Side-chain preferences of a nanobody modelled against a bacterial thioredoxin

A tryptophan, large and aromatic, lies in a loop immediately before the first of two closely spaced cysteines in the target, a thioredoxin family protein from a Bacteroidales bacterium. The binder is a nanobody, numbered sequentially along its chain and not by an antibody scheme. All structures and outcomes here are computed by a predictive model, and none is measured in an assay.

Target sequence: MEVANSPSVNADSSAPTITVTDGKPVVVDFSASWCPPCQQLKPIFASLTKEFEGRVTMVTVDVDENSDMAAKFDVHSIPTLIFFDANGSQQDRLEGFVPEDVLRSRIENLLNSPN

Starting nanobody: QVQLQESGGGLVQAGGSLRLSCAASAAIFRTNVMGWYRQAPGKERAAAAAADYDGITVAADSVKGRFTISRDNAKNTVYLQMNSLKPEDTAVYYCAARSLRDPTRRYWGQGTQVTVSS

The two are predicted to dock like this:
């Protein structure tokens, strides 16, 4: 649930969403092969994909092959991780390389958020 | 307005070595992943190797263990050391720069020919 105490006028500016068909949250890794920190993140992302199998859908999207998707989600740097809840709404976003413990913690936050 | 300047191509025998250099302006060098693409005759341009400012590297499987990329941050220059060269390494090698903070922004050199004879 979003807290509505902000004094700024940012209502109705919806972040883009995804379609979630299996009721699981989704983490998208926007990546590229010509991106050394993206490649450094790759084994971390793979390890956590196994750890959270069945609870979170984890996908890598190559921005050079999927420029429309990168543009839709306003991906202006790589690597970028976007965390979507079971309804397809963005809940968290990380830019740049992150260590495994940071990424695990953010996945756990996503799973523990009430829908 | 040459922003990336390659040198070091040429003719070399199979099994030999060659070193490519690419000089860039400080602005491009300090904010971009630097490296090489290559284009063999009749093929599409393909990524070969790259390094970011912190020295983290990536290389295509076809060149791993034979090509080593390095950066000299004081000279704003990246080097590609190519060892154990094979005829299939024959290509035009393009220096390239890519911003990770604006990944659609790319810079290209003019290309340098590497020819590996058997």
């Amino acid at each position: 649930m979003e807290v509505a105490n902000s004094p700024s006028v940012n209502a109705d500016s919806s972040a883009p969403t995804i379609t979630v068909t299996d009721g699981k949250p989704v983490v998208v890794d926007f990546s590229a092969s010509w991106c050394p920190p993206c490649q450094q993140l790759k084994p971390i992302f793979a390890s956590l994909t196994k750890e959270f199998e069945g609870r979170v859908t984890m996908v890598t999207v190559d921005v050079d092959e999927n420029s429309d998707m990168a543009a839709k989600f306003d991906v202006h740097s790589i690597p970028t991780l976007i965390f979507f809840d079971a309804n397809g709404s963005q809940q968290d976003r990380l830019e740049g390389f992150v260590p495994e413990d940071v990424l695990r913690s953010r996945i756990e936050n996503l799973l523990n958020s009430p829908n | 307005q040459v922003q990336l300047q390659e040198s070091g191509g040429g003719l070399v025998q199979a099994g030999g070595s060659l070193r490519l250099s690419c000089a860039a302006s400080a602005a491009i060098f300090r904010t971009n992943v630097m490296g090489w693409y290559r284009q063999a005759p009749g093929k599409e341009r393909a990524a070969a190797a790259a390094a970011d400012y912190d020295g983290i590297t990536v290389a295509a499987d076809s060149v791993k263990g034979r090509f080593t990329i390095s950066r000299d941050n004081a000279k704003n220059t990246v080097y590609l050391q190519m060892n154990s060269l094979k005829p299939e390494d024959t290509a035009v090698y393009y220096c390239a720069a890519r911003s990770l903070r604006d990944p659609t922004r790319r810079y290209w050199g003019q290309g340098t020919q590497v020819t590996v004879s058997s």

Each trial alters the parent sequence, meaning the best nanobody so far, and is compared with it. The starting design has no reliably predicted binding pose.

The first trial makes Gly35Arg in CDR1, where the glycine has no assignable contacts. The predicted consequence for binding is impairment. The pose remains uncertain, so contacts offer no explanation, and glycine stays.

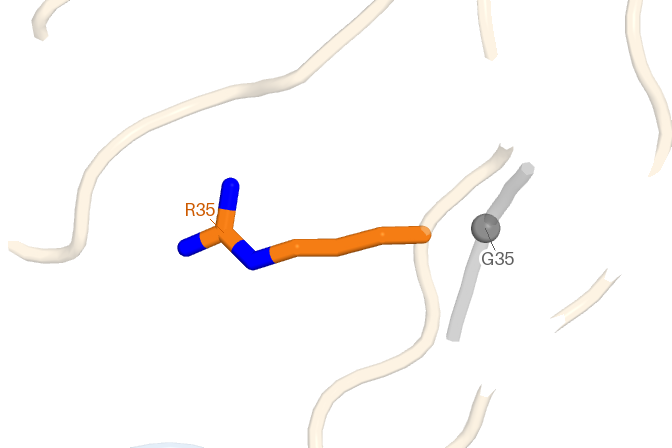
Gly35Arg, with the old residue gray and the new orange; target residues, blue in these close-ups, are too distant to be drawn. Dashes in these pictures mark polar contacts in a single prediction; only those that persist from model to model count as bonds in the text.

Leu100Tyr replaces a CDR3 leucine, likewise without assignable contacts. The change is predicted to help binding. A defined pose emerges, with Tyr100 against target Trp34, Cys35, Pro37 and Ile78 and a main-chain hydrogen bond to that isoleucine. The ring plausibly reaches across this nonpolar patch better than leucine does. This variant becomes the parent sequence.

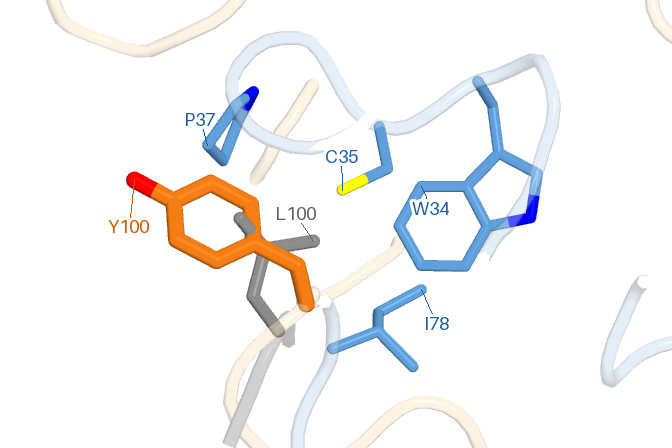
Leu100Tyr with target Trp34, Cys35, Pro37 and Ile78.

Arg98Asn replaces a CDR3 arginine that rests on target Trp34 and forms a salt bridge with target Asp64. Relative to the parent sequence, it weakens the modelled association. The pose becomes uncertain, probably because a short, neutral amide cannot supply the charge pairing. Arginine is kept.

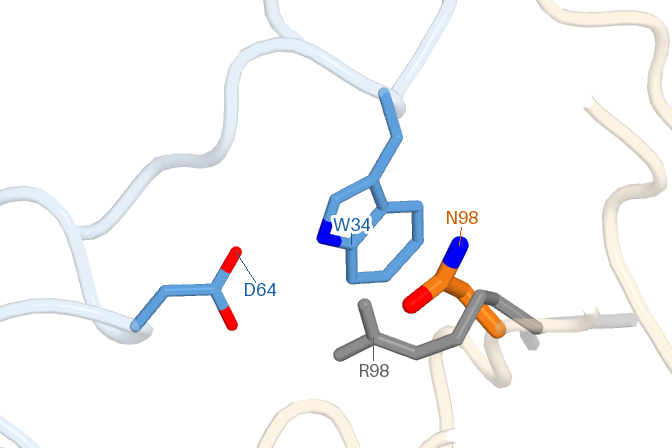
Arg98Asn with target Trp34 and Asp64.

Val33Leu lengthens a CDR1 side chain that touches target Pro36. What follows for binding is a predicted loss. No dependable pose remains, perhaps because the space cannot take a larger residue, and valine stays.

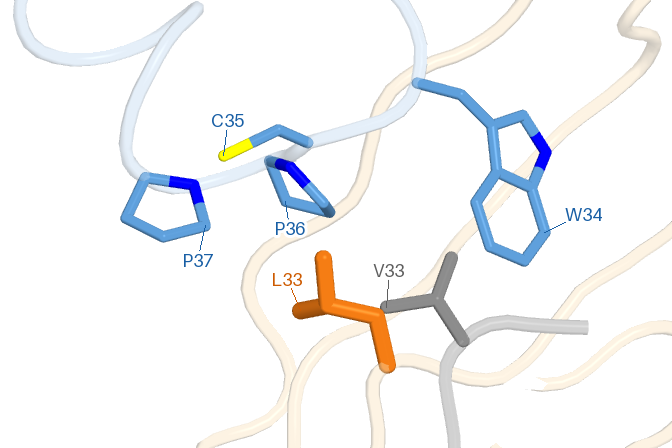
Val33Leu with target Trp34, Cys35, Pro36 and Pro37.

Thr31Asn/Arg98Met/Tyr100Ile alters a CDR1 threonine with no persistent contact, the salt-bridging arginine and the tyrosine on the nonpolar patch. The combination hurts computed binding and is discarded. The pose is again unresolved; losing the charge or the ring could be responsible, but their effects cannot be separated.

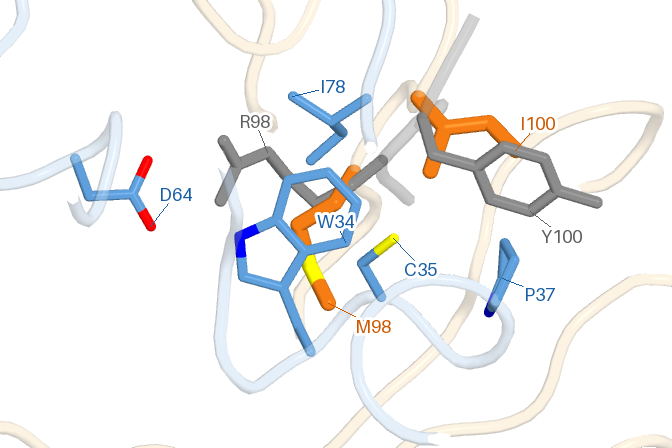
Tyr100Ile and Arg98Met with target Trp34, Cys35, Pro37, Asp64 and Ile78.

Arg101Asn changes a CDR3 residue that only grazes target His76 and Ser77. Against the parent sequence, the predicted association is weaker. The model no longer settles on a pose, which such marginal contacts do not explain. Arg101 is retained.

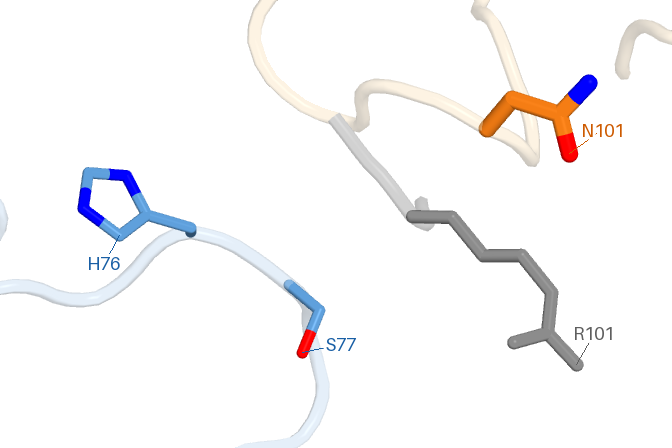
Arg101Asn, overlaid on the parent's pose, with target His76 and Ser77.

Pro103Ile replaces a CDR3 proline lying against target Trp34, Ser77 and Ile78. The result is a large predicted enhancement of binding. Ile103 contacts target Val63, Val75, His76 and Ile78 and makes a main-chain hydrogen bond with the histidine, while binder Tyr100 gains target Pro36. Unlike proline, isoleucine has a backbone NH to donate, and its side chain suits these aliphatic neighbours; both probably contribute. The substitution is carried forward.

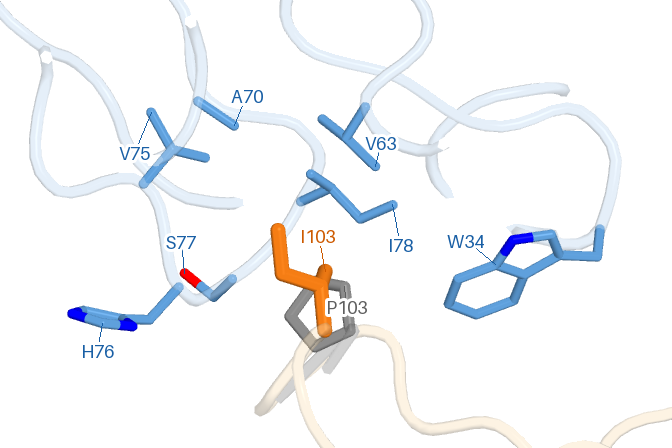
Pro103Ile with target Trp34, Val63, Val75, His76, Ser77 and Ile78.

Arg98Asn is now made in this new background, where the arginine still contacts target Trp34 and Asp64. The change hurts predicted binding severely. Asn98 keeps the tryptophan contact but loses the salt bridge. Binder Tyr37 gains a hydrogen bond to target Trp34, and binder Ile103 and Thr104 gain packing, yet these apparently cannot replace the ion pair. The variant is dropped.

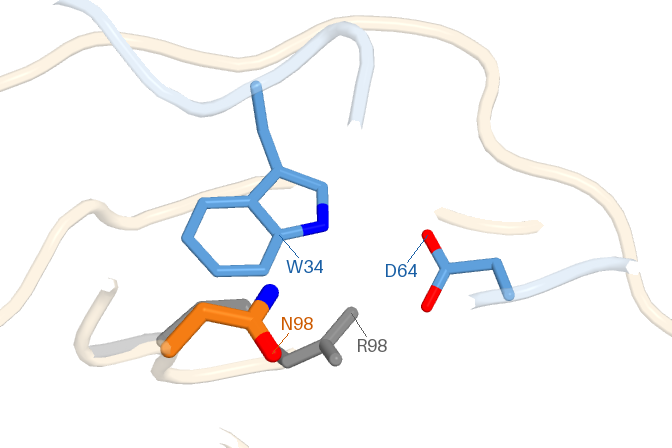
Arg98Asn with target Trp34 and Asp64.

Tyr100Met removes the ring that covers target Trp34, Cys35, Pro36, Pro37 and Ile78. Relative to the parent sequence, the modelled association is essentially unaltered. Met100 gives up packing with target Pro36 and Ile78 but preserves the rest, including the main-chain hydrogen bond. A long, flexible nonpolar chain thus seems able to stand in for the ring. With no gain, tyrosine stays.

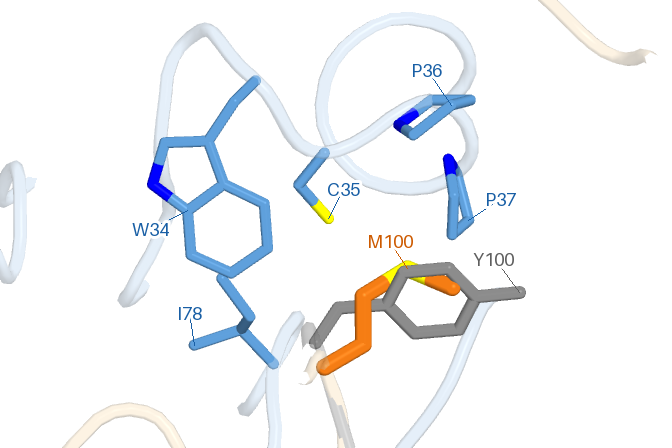
Tyr100Met with target Trp34, Cys35, Pro36, Pro37 and Ile78.

Ser99Asp adds a charge at a CDR3 position that just brushes target Trp34. No net effect on binding is predicted. Aspartate is equally peripheral, which probably explains the tolerance, and serine remains.

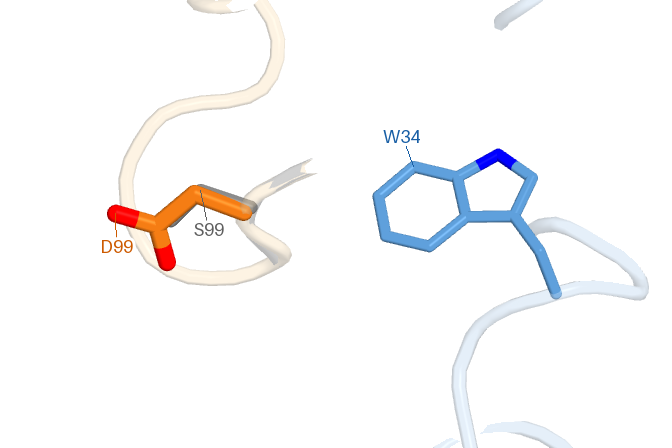
Ser99Asp with target Trp34.

Thr31Ser/Ile56Asn/Arg106His changes the noncontacting threonine, a CDR2 isoleucine on target Pro36, and a CDR3 arginine at the fringe of target Asp64. The combination helps computed binding. Asn56 still touches the proline, whereas Ser31 and His106 make no lasting contact. These contacts do not explain the gain, and no single substitution can be credited. All three enter the parent sequence.

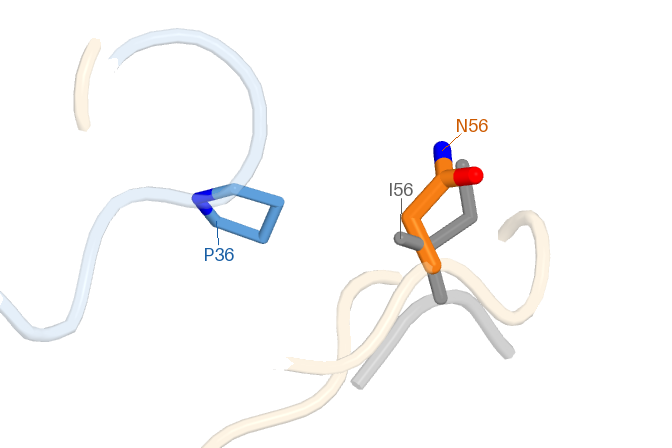
Ile56Asn with target Pro36.

Val33Ile adds one carbon to a side chain now touching both Trp34 and Pro36 of the target. Compared with the parent sequence, it weakens the predicted association. Ile33 holds both contacts and binder Ile103 gains the tryptophan, but binder Asn56 and Tyr100 lose the proline. As with leucine, extra bulk seems to disturb a close fit, so valine is kept.

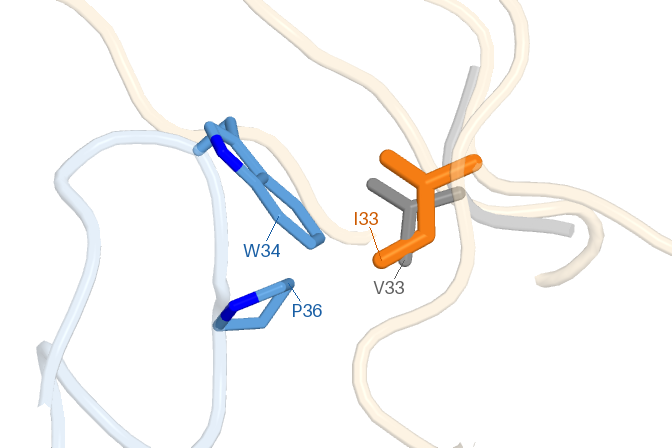
Val33Ile with target Trp34 and Pro36.

Asp52Tyr/Arg101His/Ile103Leu alters a CDR2 aspartate on target Pro36, the arginine skirting target His76 and Ser77, and the isoleucine against target Val63, His76 and Ile78. What follows is a large predicted impairment. Each replacement preserves these contacts, and Leu103 keeps the main-chain hydrogen bond and adds target Trp34 and Val75, but binder Asn56 loses target Pro36. Crowding by Tyr52 is possible, though not isolated here. None is adopted.

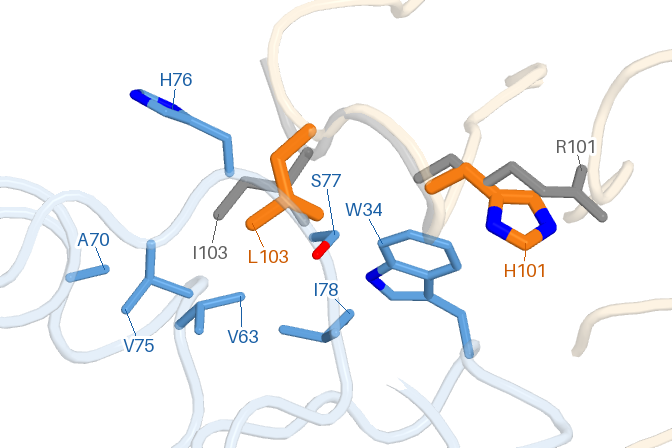
Ile103Leu and Arg101His with target Val63, Val75, His76, Ser77 and Ile78.

Arg98Asn returns in the current parent sequence, again replacing the partner of target Trp34 and Asp64. The change greatly hurts modelled binding. Asparagine touches the tryptophan alone, reinforcing the inference that the salt bridge matters, and arginine stays.

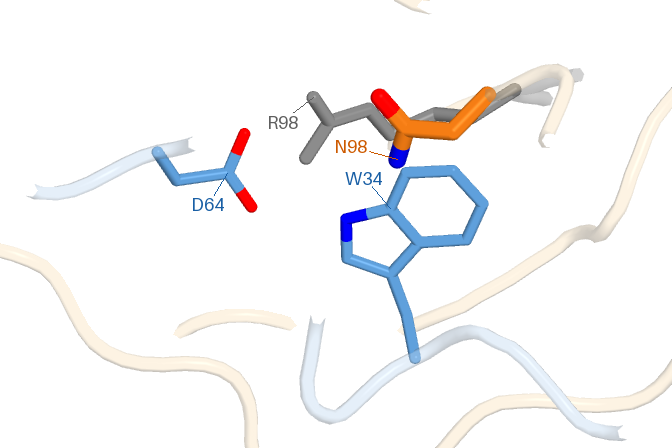
Arg98Asn with target Trp34 and Asp64.

Asp52His, on its own, replaces the aspartate beside target Pro36. Relative to the parent sequence, the predicted association is much weaker. His52 still meets the proline, but binder Asn56 and Val58 lose it, and target Trp34 exchanges binder Tyr37 for Ile103. A ring here may push neighbouring residues off the target, consistent with the tyrosine variant, although the lost negative charge could also matter. Aspartate is retained.

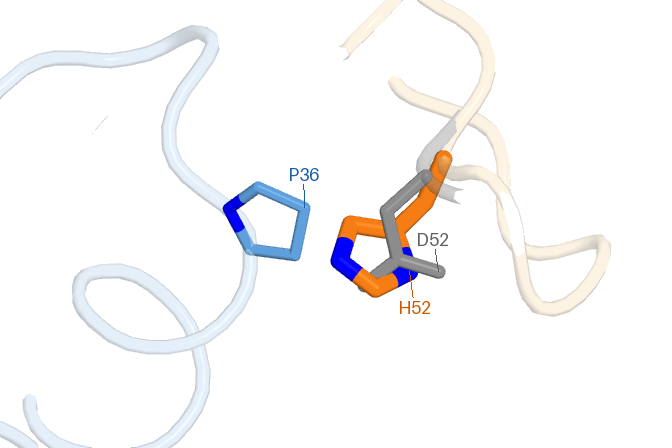
Asp52His with target Pro36.

Val33Ala/Ala50Val/Arg98Tyr changes three residues that contact target Trp34: the valine also touching target Pro36, a CDR2 alanine and the salt-bridging arginine. The computed consequence is a marked impairment. All three still meet the tryptophan, but the salt bridge disappears, binder Ala33, Asn56 and Val58 all miss the proline, and binder Tyr37 loses the tryptophan. New packing by binder Ile103 and Thr104 does not compensate. The missing ion pair is a likely contributor, and the set is discarded.

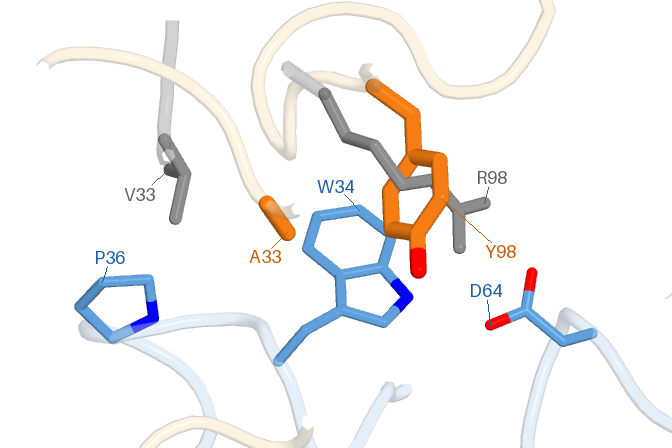
Arg98Tyr and Val33Ala with target Trp34, Pro36 and Asp64.

Val58Ile/Arg98Tyr/Ser99Pro alters a CDR2 valine against target Trp34, Pro36 and Gln39, together with the same arginine and the peripheral serine. The combination is predicted to hurt binding badly. No reliable pose survives. Removing the arginine may suffice, though added bulk or proline's backbone constraint could contribute. The parent sequence stands.

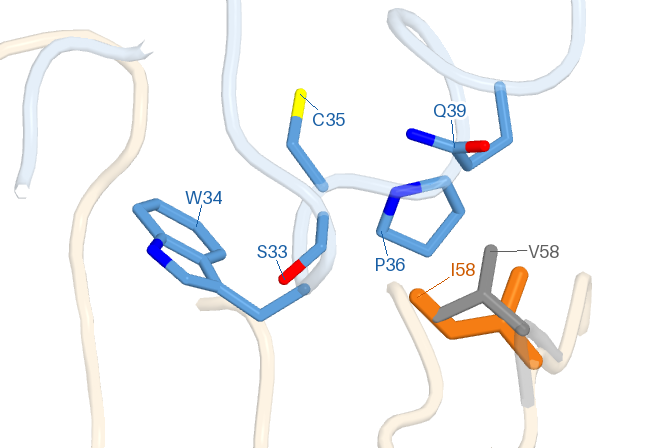
Val58Ile with target Trp34, Pro36 and Gln39.

The best design overall carries Thr31Ser/Ile56Asn/Leu100Tyr/Pro103Ile/Arg106His. It has a confidently modelled interface and is predicted to bind far better than the starting nanobody.

Final nanobody: QVQLQESGGGLVQAGGSLRLSCAASAAIFRSNVMGWYRQAPGKERAAAAAADYDGNTVAADSVKGRFTISRDNAKNTVYLQMNSLKPEDTAVYYCAARSYRDITRHYWGQGTQVTVSS

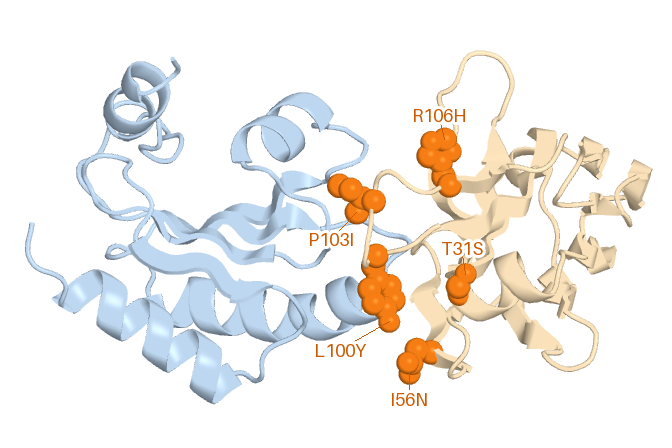
The final complex, with the target pale blue, the binder pale orange and side chains that differ from the start as orange spheres.

For this target, the predictions favor a binder that encloses Trp34 and Pro36 and anchors CDR3 on the neighbouring surface. Binder position 98 calls for arginine, which lies on the tryptophan and pairs with target Asp64. Position 100 suits tyrosine, or methionine in the background tested, spanning target Trp34, Cys35 and Pro37 with its backbone bonded to target Ile78. Position 103 favors isoleucine over proline, offering aliphatic bulk to target Val63 and Ile78 and a backbone hydrogen bond to target His76.

Around the target's tryptophan and proline, the favored design keeps compact binder residues, Val33, Ala50, Asp52, Asn56 and Val58, alongside framework Tyr37; of these, only positions 33 and 52 are tested singly. Position 99 tolerates aspartate. The predictions argue against removing the charge at 98, enlarging Val33, placing a ring at 52, or introducing arginine at 35 or asparagine at 101.